The target is an archaeal acylphosphatase.

Target sequence: MDEIQSLFKERARIHILVYGKVQGVFFRDYTKKEADKLGLTGWVKNIDDAVEIIAEGDKTKLREFILNCQKGNPLSKVEKTDYKWEEYTGKFDRFFINY

Starting antibody Fv, with heavy (HC) and light (LC) variable domains each numbered sequentially: VH: DVQLQESGPSLVKPSQTLSLTCSVTGDSITSDDWSWIRKFPGNRLEYMGFVSDSGGTNYNPSLKSRISITRDTSKNQYYLDLNSVTTEDTATYYCANDSQYYWGQGTLVTVSA VL: DIVLTQSPATLSVTPGNSVSLSCRASQSIDFFLHWYQQKSHESPRLLIKYADTRESGIPSRFSGSGSGTDFTLSINSVETEDFGMYFCQQVKGLPRTFGGGTKLEIK

Predicted complex (target, then binder):
């Protein structure tokens, strides 16, 4: 019974801001690669001095995705990751990079 | 069906380099990040670091001056080198994937004169 | 480093009874906590990831709860194969760190 309930409750949405040396270092490409591996939808873009991400999908995969954002790719240096859970919308069919 | 197996010497003298190999079967090491974890006498576990799917590394700061994690994608293996060991490095060493779902069996390395 | 304090160090239980194991973090780690079981002469086995998500193949008698700094692993109706060591691990901060473990033993 808990497994069935977990399946129906697993979809979520998360809004992430990533700070540090994260622009001009292929971090958005890294983010898309990680989101695609995890079956997540949404987008990533540069804003001001940060990278902004919206991701939707399985809640456990989203939790793993937050850790991947904190790790970053080799050329990046992630200093801070802020995140907030939001209500799932289901409006995305893929994960893409906004420019 | 992913399997990991540690290999290397079971006895290392102080001041030498501890070198271990993790052999991975059932998946390519380029499809995940791969870690080393050790368990000291008395059941204390320590996360040592990882090598990423692209070859980058991240190390526990307490080990950064002594640790190196490398890989050979053609052999599907990754490696631990720990320099300048002391008796305090005596532990069972495990390799594991990033999610720590797959673990090797562990190999006991004793550092003793 | 983020310190995880597990309590009790040893927990004696008669099979069929239920137990709760505690893990307390020195600072908030949100839900970034995993639980492992390690039996004698075996590798650690991932039980619960992200505080409350049971890993595939783990019996439903295991459950996790908590967030922030206080976490609990519950085992309902302990079975003889459940005896061994239990570790928590935080994965929010670098380096990842483990608790000192709780030994679950037969009463």
């Amino acid at each position: 019974m808990d497994e069935i309930q977990s399946l129906f409750k697993e979809r979520a949405r998360i809004h992430i801001l990533v700070y540090g040396k994260v622009q001009g270092v292929f971090f958005r490409d890294y983010t898309k690669k990680e989101a695609d591996k995890l079956g997540l939808t949404g987008w990533v873009k540069n804003i001001d001095d940060a990278v902004e991400i919206i991701a939707e999908g399985d809640k456990t995969k989203l939790r793993e995705f937050i850790l991947n954002c904190q790790k970053g790719n080799p050329l990046s240096k992630v200093e801070k990751t802020d995140y907030k859970w939001e209500e799932y919308t289901g409006k995305f069919d893929r994960f893409f990079i906004n420019y | 069906d992913v399997q990991l197996q540690e290999s290397g010497p079971s006895l290392v003298k102080p001041s030498q380099t501890l070198s271990l190999t993790c052999s991975v079967t059932g998946d390519s090491i380029t499809s995940d990040d791969w870690s080393w974890i050790r368990k000291f006498p008395g059941n204390r576990l320590e996360y040592m670091g990882f090598v990423s799917d692209s070859g980058g590394t991240n190390y526990n700061p307490s080990l950064k001056s002594r640790i190196s994690i490398t890989r050979d994608t053609s052999k599907n293996q990754y490696y631990l080198d720990l320099n300048s060991v002391t008796t305090e490095d005596t532990a069972t060493y495990y390799c594991a994937n990033d999610s720590q779902y797959y673990w090797g069996q562990g190999t006991l390395v004793t550092v003793s004169a | 480093d983020i310190v995880l304090t597990q309590s009790p160090a040893t927990l004696s239980v008669t099979p069929g009874n239920s137990v709760s194991l505690s893990c307390r973090a020195s600072q908030s780690i949100d839900f970034f906590l995993h639980w492992y079981q390690q039996k004698s002469h075996e590798s650690p086995r991932l039980l619960i990831k992200y505080a409350d998500t049971r890993e595939s193949g783990i019996p439903s008698r295991f459950s996790g709860s908590g967030s922030g700094t206080d976490f609990t692993l519950s085992i309902n109706s302990v079975e003889t194969e459940d005896f061994g060591m239990y570790f928590c691990q935080q994965v929010k901060g670098l380096p990842r760190t483990f608790g000192g473990g709780t030994k679950l033993e037969i009463k």

All structures and binding outcomes described here are computational predictions, not measurements.

## Trial 1: LC Phe31Tyr

LC Phe31, in CDR-L1, rests against target Arg63 and Trp85. Once Phe31Tyr is introduced, the predicted interaction with the target weakens sharply, and the starting design remains the parent. The variant has no reliable binding mode, so its contacts cannot explain why one added hydroxyl is so costly.

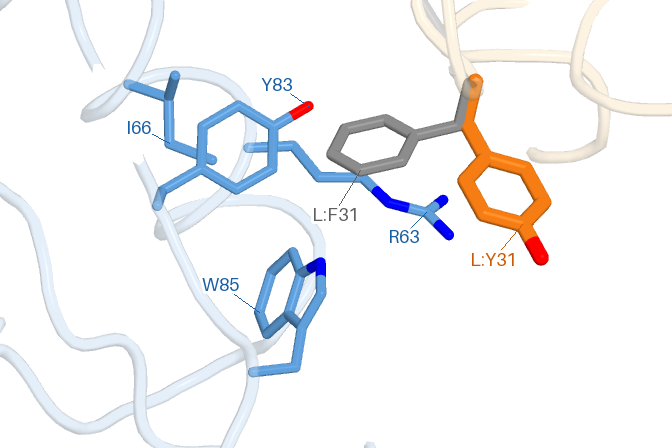
LC Phe31Tyr near target Arg63, Ile66, Tyr83 and Trp85, with the old side chain gray, the new one orange and target residues blue. Each close-up shows one of several predicted models, with close polar atoms joined by dashes; the text counts only contacts that most of the models share.

## Trial 2: HC Gly56Ser

HC Gly56, in CDR-H2, grazes Pro74 in a target loop. For the Gly56Ser variant, predicted affinity falls far below the parent's, and the mutation is dropped. No dependable complex emerges. Glycine may permit a backbone shape or a close approach that a side chain hinders.

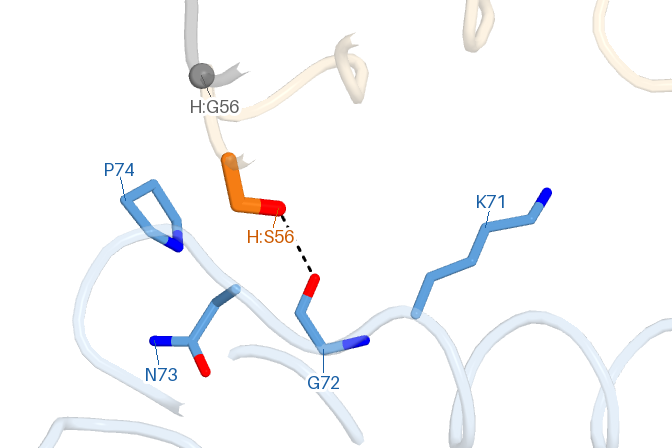
HC Gly56Ser beside target Lys71, Gly72, Asn73 and Pro74.

## Trial 3: HC Ser54Lys

HC Ser54, also in CDR-H2, lies at the edge of target Pro74. Computed affinity following Ser54Lys decreases steeply, so serine stays. The variant's placement is uncertain, but a long, positive side chain may be too bulky here and unwelcome near target Lys33.

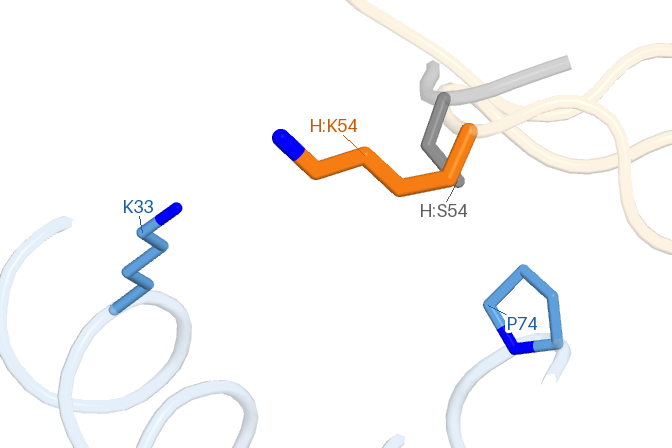
HC Ser54Lys with target Lys33 and Pro74.

## Trial 4: LC Phe32Glu

LC Phe32, in CDR-L1, sits against a hydrophobic patch of target Ile66, Leu67 and Tyr83. Once Phe32Glu is introduced, the modelled interaction weakens greatly, and the parent stands. No clear binding mode is found. The mutation probably sacrifices nonpolar contact while forcing a charge away from water.

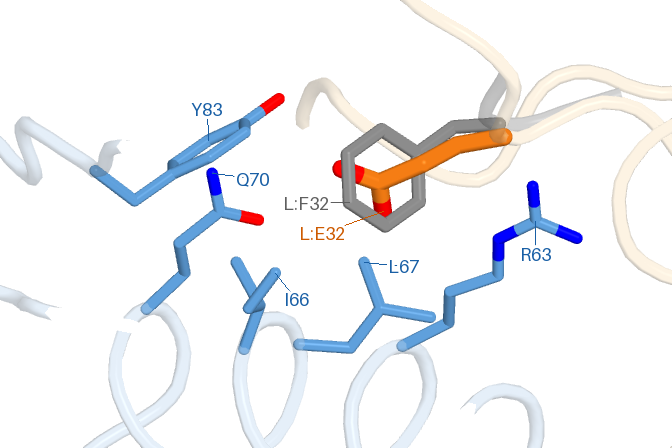
LC Phe32Glu, overlaid on the parent's pose, with target Arg63, Ile66, Leu67, Gln70 and Tyr83.

## Trial 5: LC Asp30Glu

LC Asp30, in CDR-L1, hydrogen-bonds to Tyr83 on a target strand. For the Asp30Glu variant, expected affinity falls markedly, and aspartate is retained. The complex cannot be placed with confidence. Because the charge is unchanged, the extra methylene may carry the carboxylate out of position for that bond.

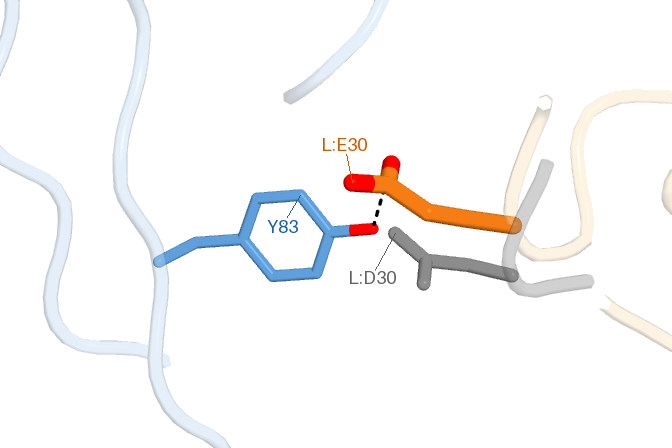
LC Asp30Glu next to target Tyr83.

## Trial 6: LC Lys92Thr

LC Lys92, in CDR-L3, makes only glancing contact with target Gln70 and Tyr83. Predicted affinity following Lys92Thr increases, and this variant becomes the parent. Thr92 forms a hydrogen bond to Gln70. A short, branched side chain likely holds its polar group in place better than flexible lysine does, and it also removes a positive charge facing a largely basic surface.

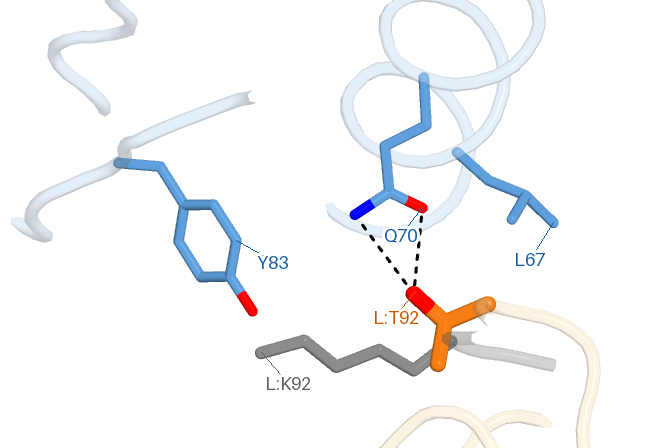
LC Lys92Thr among target Leu67, Gln70 and Tyr83.

## Trial 7: LC Thr92Tyr

LC Thr92 supplies the new hydrogen bond to target Gln70. Once Thr92Tyr is introduced, the computed interaction weakens severely, so threonine is kept. The variant adopts no trustworthy pose. Tyrosine also has a hydroxyl, but its ring probably carries that group too far and crowds the target helix.

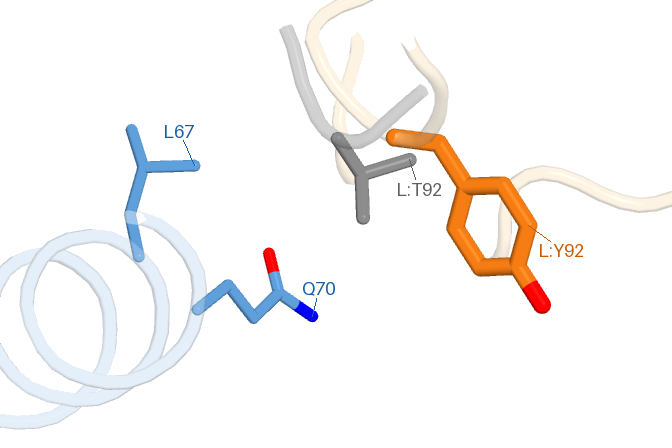
LC Thr92Tyr, overlaid on the parent's pose, with target Leu67 and Gln70.

## Trial 8: LC Phe31Glu

LC Phe31 still lies against target Arg63 and Trp85. For the Phe31Glu variant, predicted affinity rises, and it becomes the parent, carrying Thr92 forward. Glu31 gives up Trp85 but stays against Arg63 and forms a salt bridge with it. Arg63 also gains contact with LC Phe32 and a hydrogen bond from LC Thr53. Pairing the arginine's charge, and settling it among these neighbours, appears to be worth more than the aromatic contact.

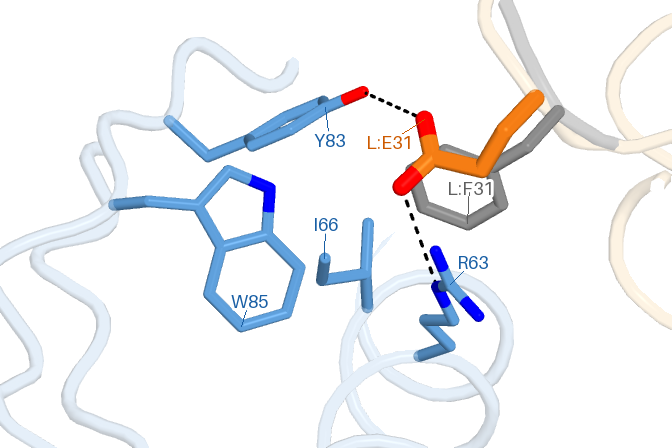
LC Phe31Glu with target Arg63, Ile66, Tyr83 and Trp85.

## Trial 9: LC Asp30Val, Glu31Lys and Thr92Lys

In the parent, LC Asp30 hydrogen-bonds to target Tyr83, LC Glu31 pairs with Arg63, and LC Thr92 hydrogen-bonds to Gln70. Modelled affinity following Asp30Val, Glu31Lys and Thr92Lys decreases heavily, and none is kept. No reliable complex results. Valine cannot make the side-chain hydrogen bond, Lys31 would likely repel Arg63, and Lys92 reverses an earlier gain, but their shares of the loss cannot be separated.

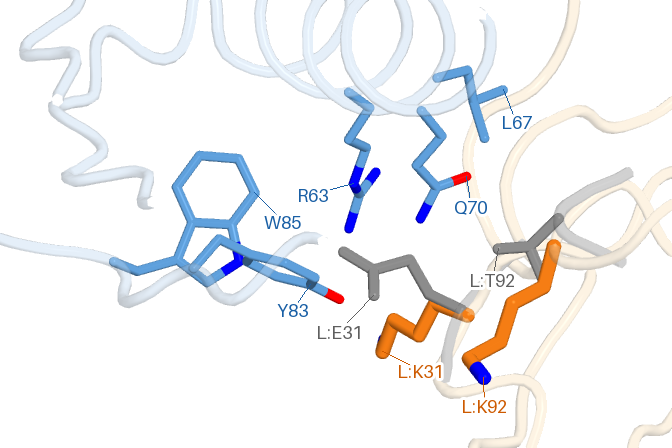
LC Thr92Lys and Glu31Lys, overlaid on the parent's pose, with target Arg63, Leu67, Gln70, Tyr83 and Trp85.

## Trial 10: HC Ser54His with LC Tyr50Asn and Val91Ile

HC Ser54 skims target Pro74, and LC Val91, in CDR-L3, contacts Leu67. LC Tyr50, in CDR-L2, lies across target Thr60, Arg63, Glu64 and Leu67 and hydrogen-bonds to the Glu64 backbone. Once Ser54His, Tyr50Asn and Val91Ile are introduced, the predicted interaction weakens sharply, leaving the parent in place. The binding mode is unresolved. Losing the broad tyrosine contact is a plausible cause, although either enlarged side chain could also crowd the interface.

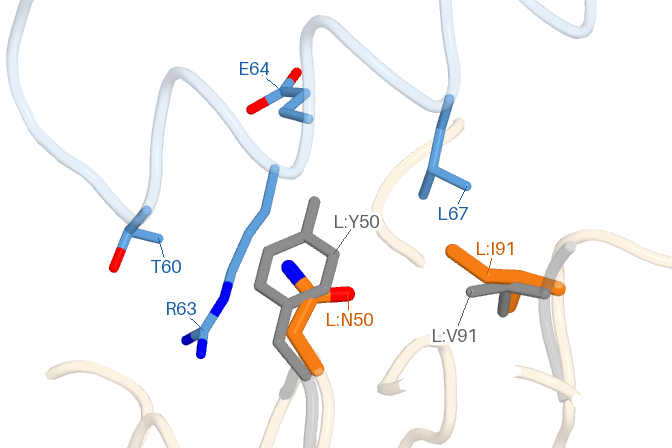
LC Tyr50Asn and Val91Ile, overlaid on the parent's pose, with target Thr60, Arg63, Glu64 and Leu67.

## Trial 11: HC Phe50Val and Asp53Asn with LC Tyr50Arg

In CDR-H2, HC Phe50 leans on target Lys71, while HC Asp53 forms salt bridges with Lys33 and Lys37 but sits near the like-charged Glu34. LC Tyr50 covers the helix from Thr60 to Leu67. For the variant with Phe50Val, Asp53Asn and Tyr50Arg, computed affinity falls steeply, and all three are discarded. No convincing pose is obtained. Removing two aromatic contacts and placing an arginine beside target Arg63 may each contribute, and the effect of neutralizing Asp53 is unknown.

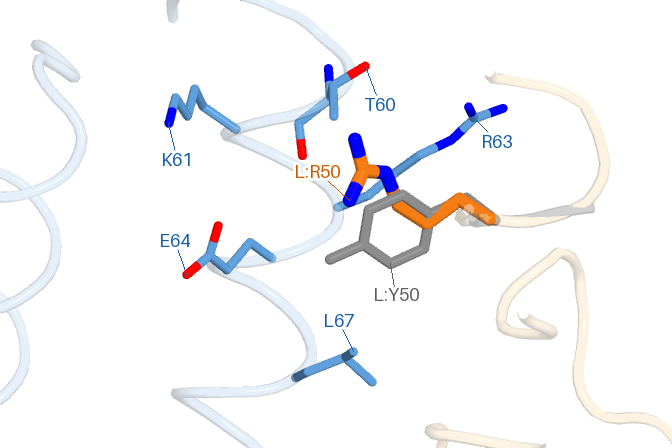
LC Tyr50Arg, overlaid on the parent's pose, with target Thr60, Lys61, Arg63, Glu64 and Leu67.

## Trial 12: HC Ser52Met

HC Ser52, in CDR-H2, only brushes target Pro74. Predicted affinity following Ser52Met is roughly maintained, and the parent is unchanged. Met52 reaches target Tyr30, Lys71 and Pro74, and HC Ser54 also settles against Pro74. The added contact brings no clear benefit, perhaps because restraining a flexible methionine offsets it.

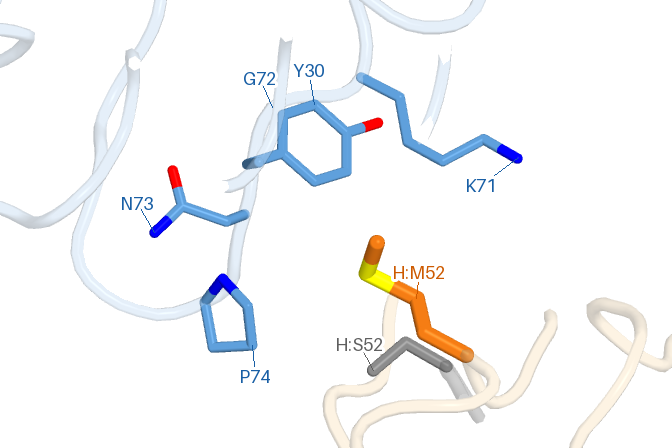
HC Ser52Met with target Tyr30, Lys71, Gly72, Asn73 and Pro74.

## Trial 13: HC Gly56Lys with LC Tyr50Trp and Arg54Asn

HC Gly56 borders target Pro74, LC Tyr50 spans the helix around Arg63 and Glu64, and LC Arg54, in CDR-L2, has no persistent target contact. Once Gly56Lys, Tyr50Trp and Arg54Asn are introduced, the modelled interaction weakens greatly, and the set is dropped. The variant's pose is unreliable. Replacing Gly56 may suffice, given the result with serine, so the trial cannot show whether tryptophan is tolerated at LC position 50.

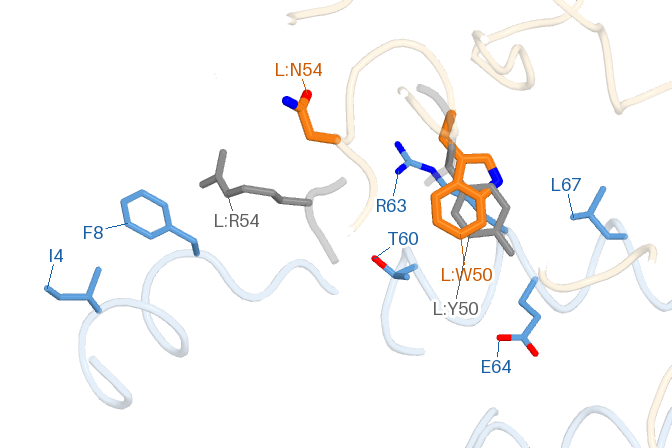
LC Tyr50Trp and Arg54Asn with target Ile4, Phe8, Thr60, Arg63, Glu64 and Leu67.

## Trial 14: HC Ser52Met and Asp53Tyr with LC Leu94Asn

HC Ser52 lightly meets target Pro74, and HC Asp53 bridges Lys33 and Lys37 close to Glu34. LC Leu94, in CDR-L3, makes no lasting target contact. For the variant with Ser52Met, Asp53Tyr and Leu94Asn, predicted affinity rises, and all three pass into the new parent.

Met52 lies against target Lys71 and Pro74, Tyr53 rests on Lys33 and hydrogen-bonds to Glu34, and Asn94 stays off the target. Trading two salt bridges and a repulsion for ring contact and a hydrogen bond may suit this helix of mixed charge. Ser52Met alone changes little, which points toward Tyr53, but an indirect effect of Asn94 or cooperation among the mutations remains possible.

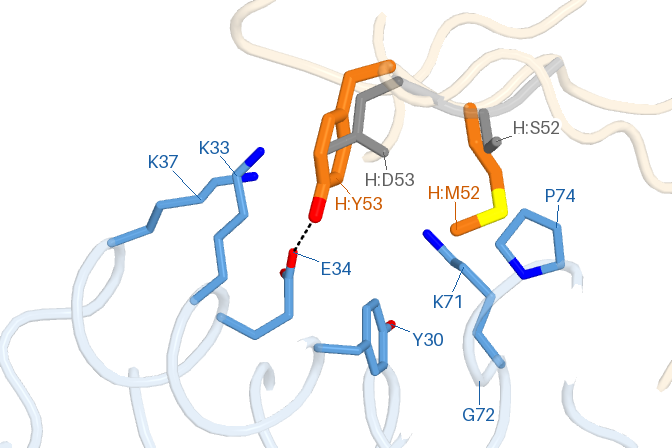
HC Asp53Tyr and Ser52Met with target Tyr30, Lys33, Glu34, Lys37, Lys71, Gly72 and Pro74.

## Trial 15: HC Ser54Trp and Asp98Trp with LC Glu31Tyr

HC Ser54 now rests on target Pro74. HC Asp98, in CDR-H3, forms a salt bridge with Lys71, as LC Glu31 does with Arg63. Expected affinity following Ser54Trp, Asp98Trp and Glu31Tyr decreases substantially, and the parent is retained.

Trp54 contacts target Asn73 and Pro74, Trp98 contacts Leu67 and Lys71, and Tyr31 lies against Arg63, but both salt bridges are gone. HC Met52 loses Pro74, and HC Tyr53 loses Lys33 and Glu34. New hydrogen bonds from LC Asp30, Tyr50 and Thr53 to target Trp85, Arg63 and Thr60, respectively, apparently fail to compensate. Together, the rings seem to cost charge pairing and disturb CDR-H2.

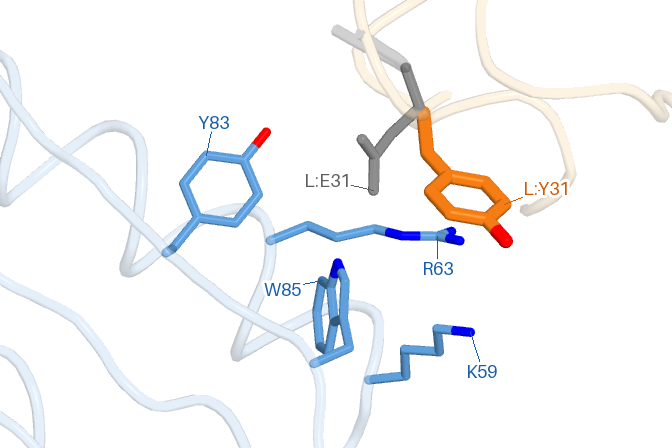
LC Glu31Tyr with target Lys59, Arg63, Tyr83 and Trp85.

## Trial 16: LC Thr92Asn

LC Thr92 still hydrogen-bonds to target Gln70. Once Thr92Asn is introduced, the predicted interaction weakens, and threonine stays. Asn92 makes only marginal contact with Gln70, without the hydrogen bond. Polarity alone seems insufficient, and the bond probably depends on where threonine holds its hydroxyl.

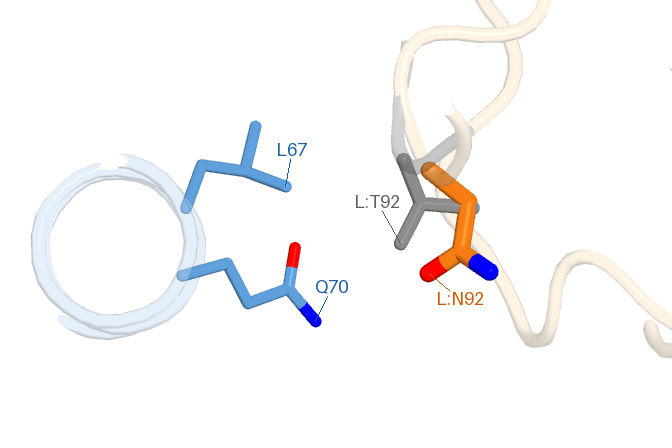
LC Thr92Asn beside target Leu67 and Gln70.

## Best design and target preferences

The best design comes from trial 14 and carries HC Ser52Met and Asp53Tyr with LC Phe31Glu, Lys92Thr and Leu94Asn. Its interface is modelled with confidence, and its predicted binding is far stronger than the starting design's.

Final sequences: VH: DVQLQESGPSLVKPSQTLSLTCSVTGDSITSDDWSWIRKFPGNRLEYMGFVMYSGGTNYNPSLKSRISITRDTSKNQYYLDLNSVTTEDTATYYCANDSQYYWGQGTLVTVSA VL: DIVLTQSPATLSVTPGNSVSLSCRASQSIDEFLHWYQQKSHESPRLLIKYADTRESGIPSRFSGSGSGTDFTLSINSVETEDFGMYFCQQVTGNPRTFGGGTKLEIK

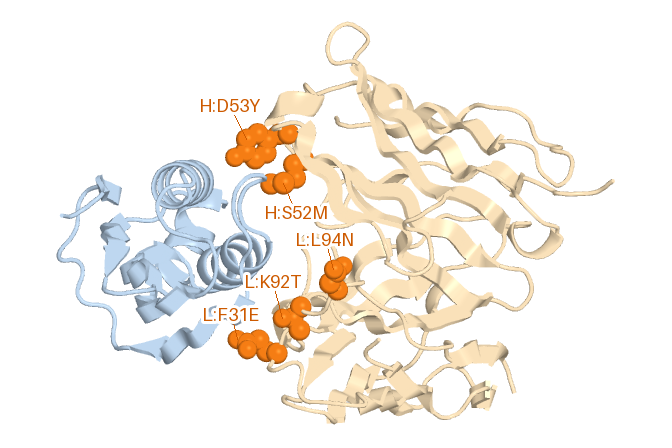
The whole final complex, with the target pale blue, the binder pale orange and side chains that differ from the start shown as orange spheres.

The predictions favor acidic partners for two basic target residues. Arg63 pairs with LC Glu31 and Asp52, supported by LC Thr53. Lys71 pairs with HC Asp33 and Asp98 and is flanked by HC Phe50 and Met52, although LC Arg96 remains an untested like charge nearby.

They also favor aromatic cover around target Leu67, from LC Phe32 and Tyr50, and short polar side chains at LC Asp30 and Thr92 for target Tyr83 and Gln70. HC Tyr53 appears to suit target Lys33 and Glu34, though it is never tested alone.

The models argue against a charge at LC position 32, tyrosine at LC position 31, longer side chains at LC positions 30 and 92, and enlarging HC Ser54 or Gly56 beside target Pro74. Overall, they favor matched charges and well-placed hydrogen bonds over added bulk.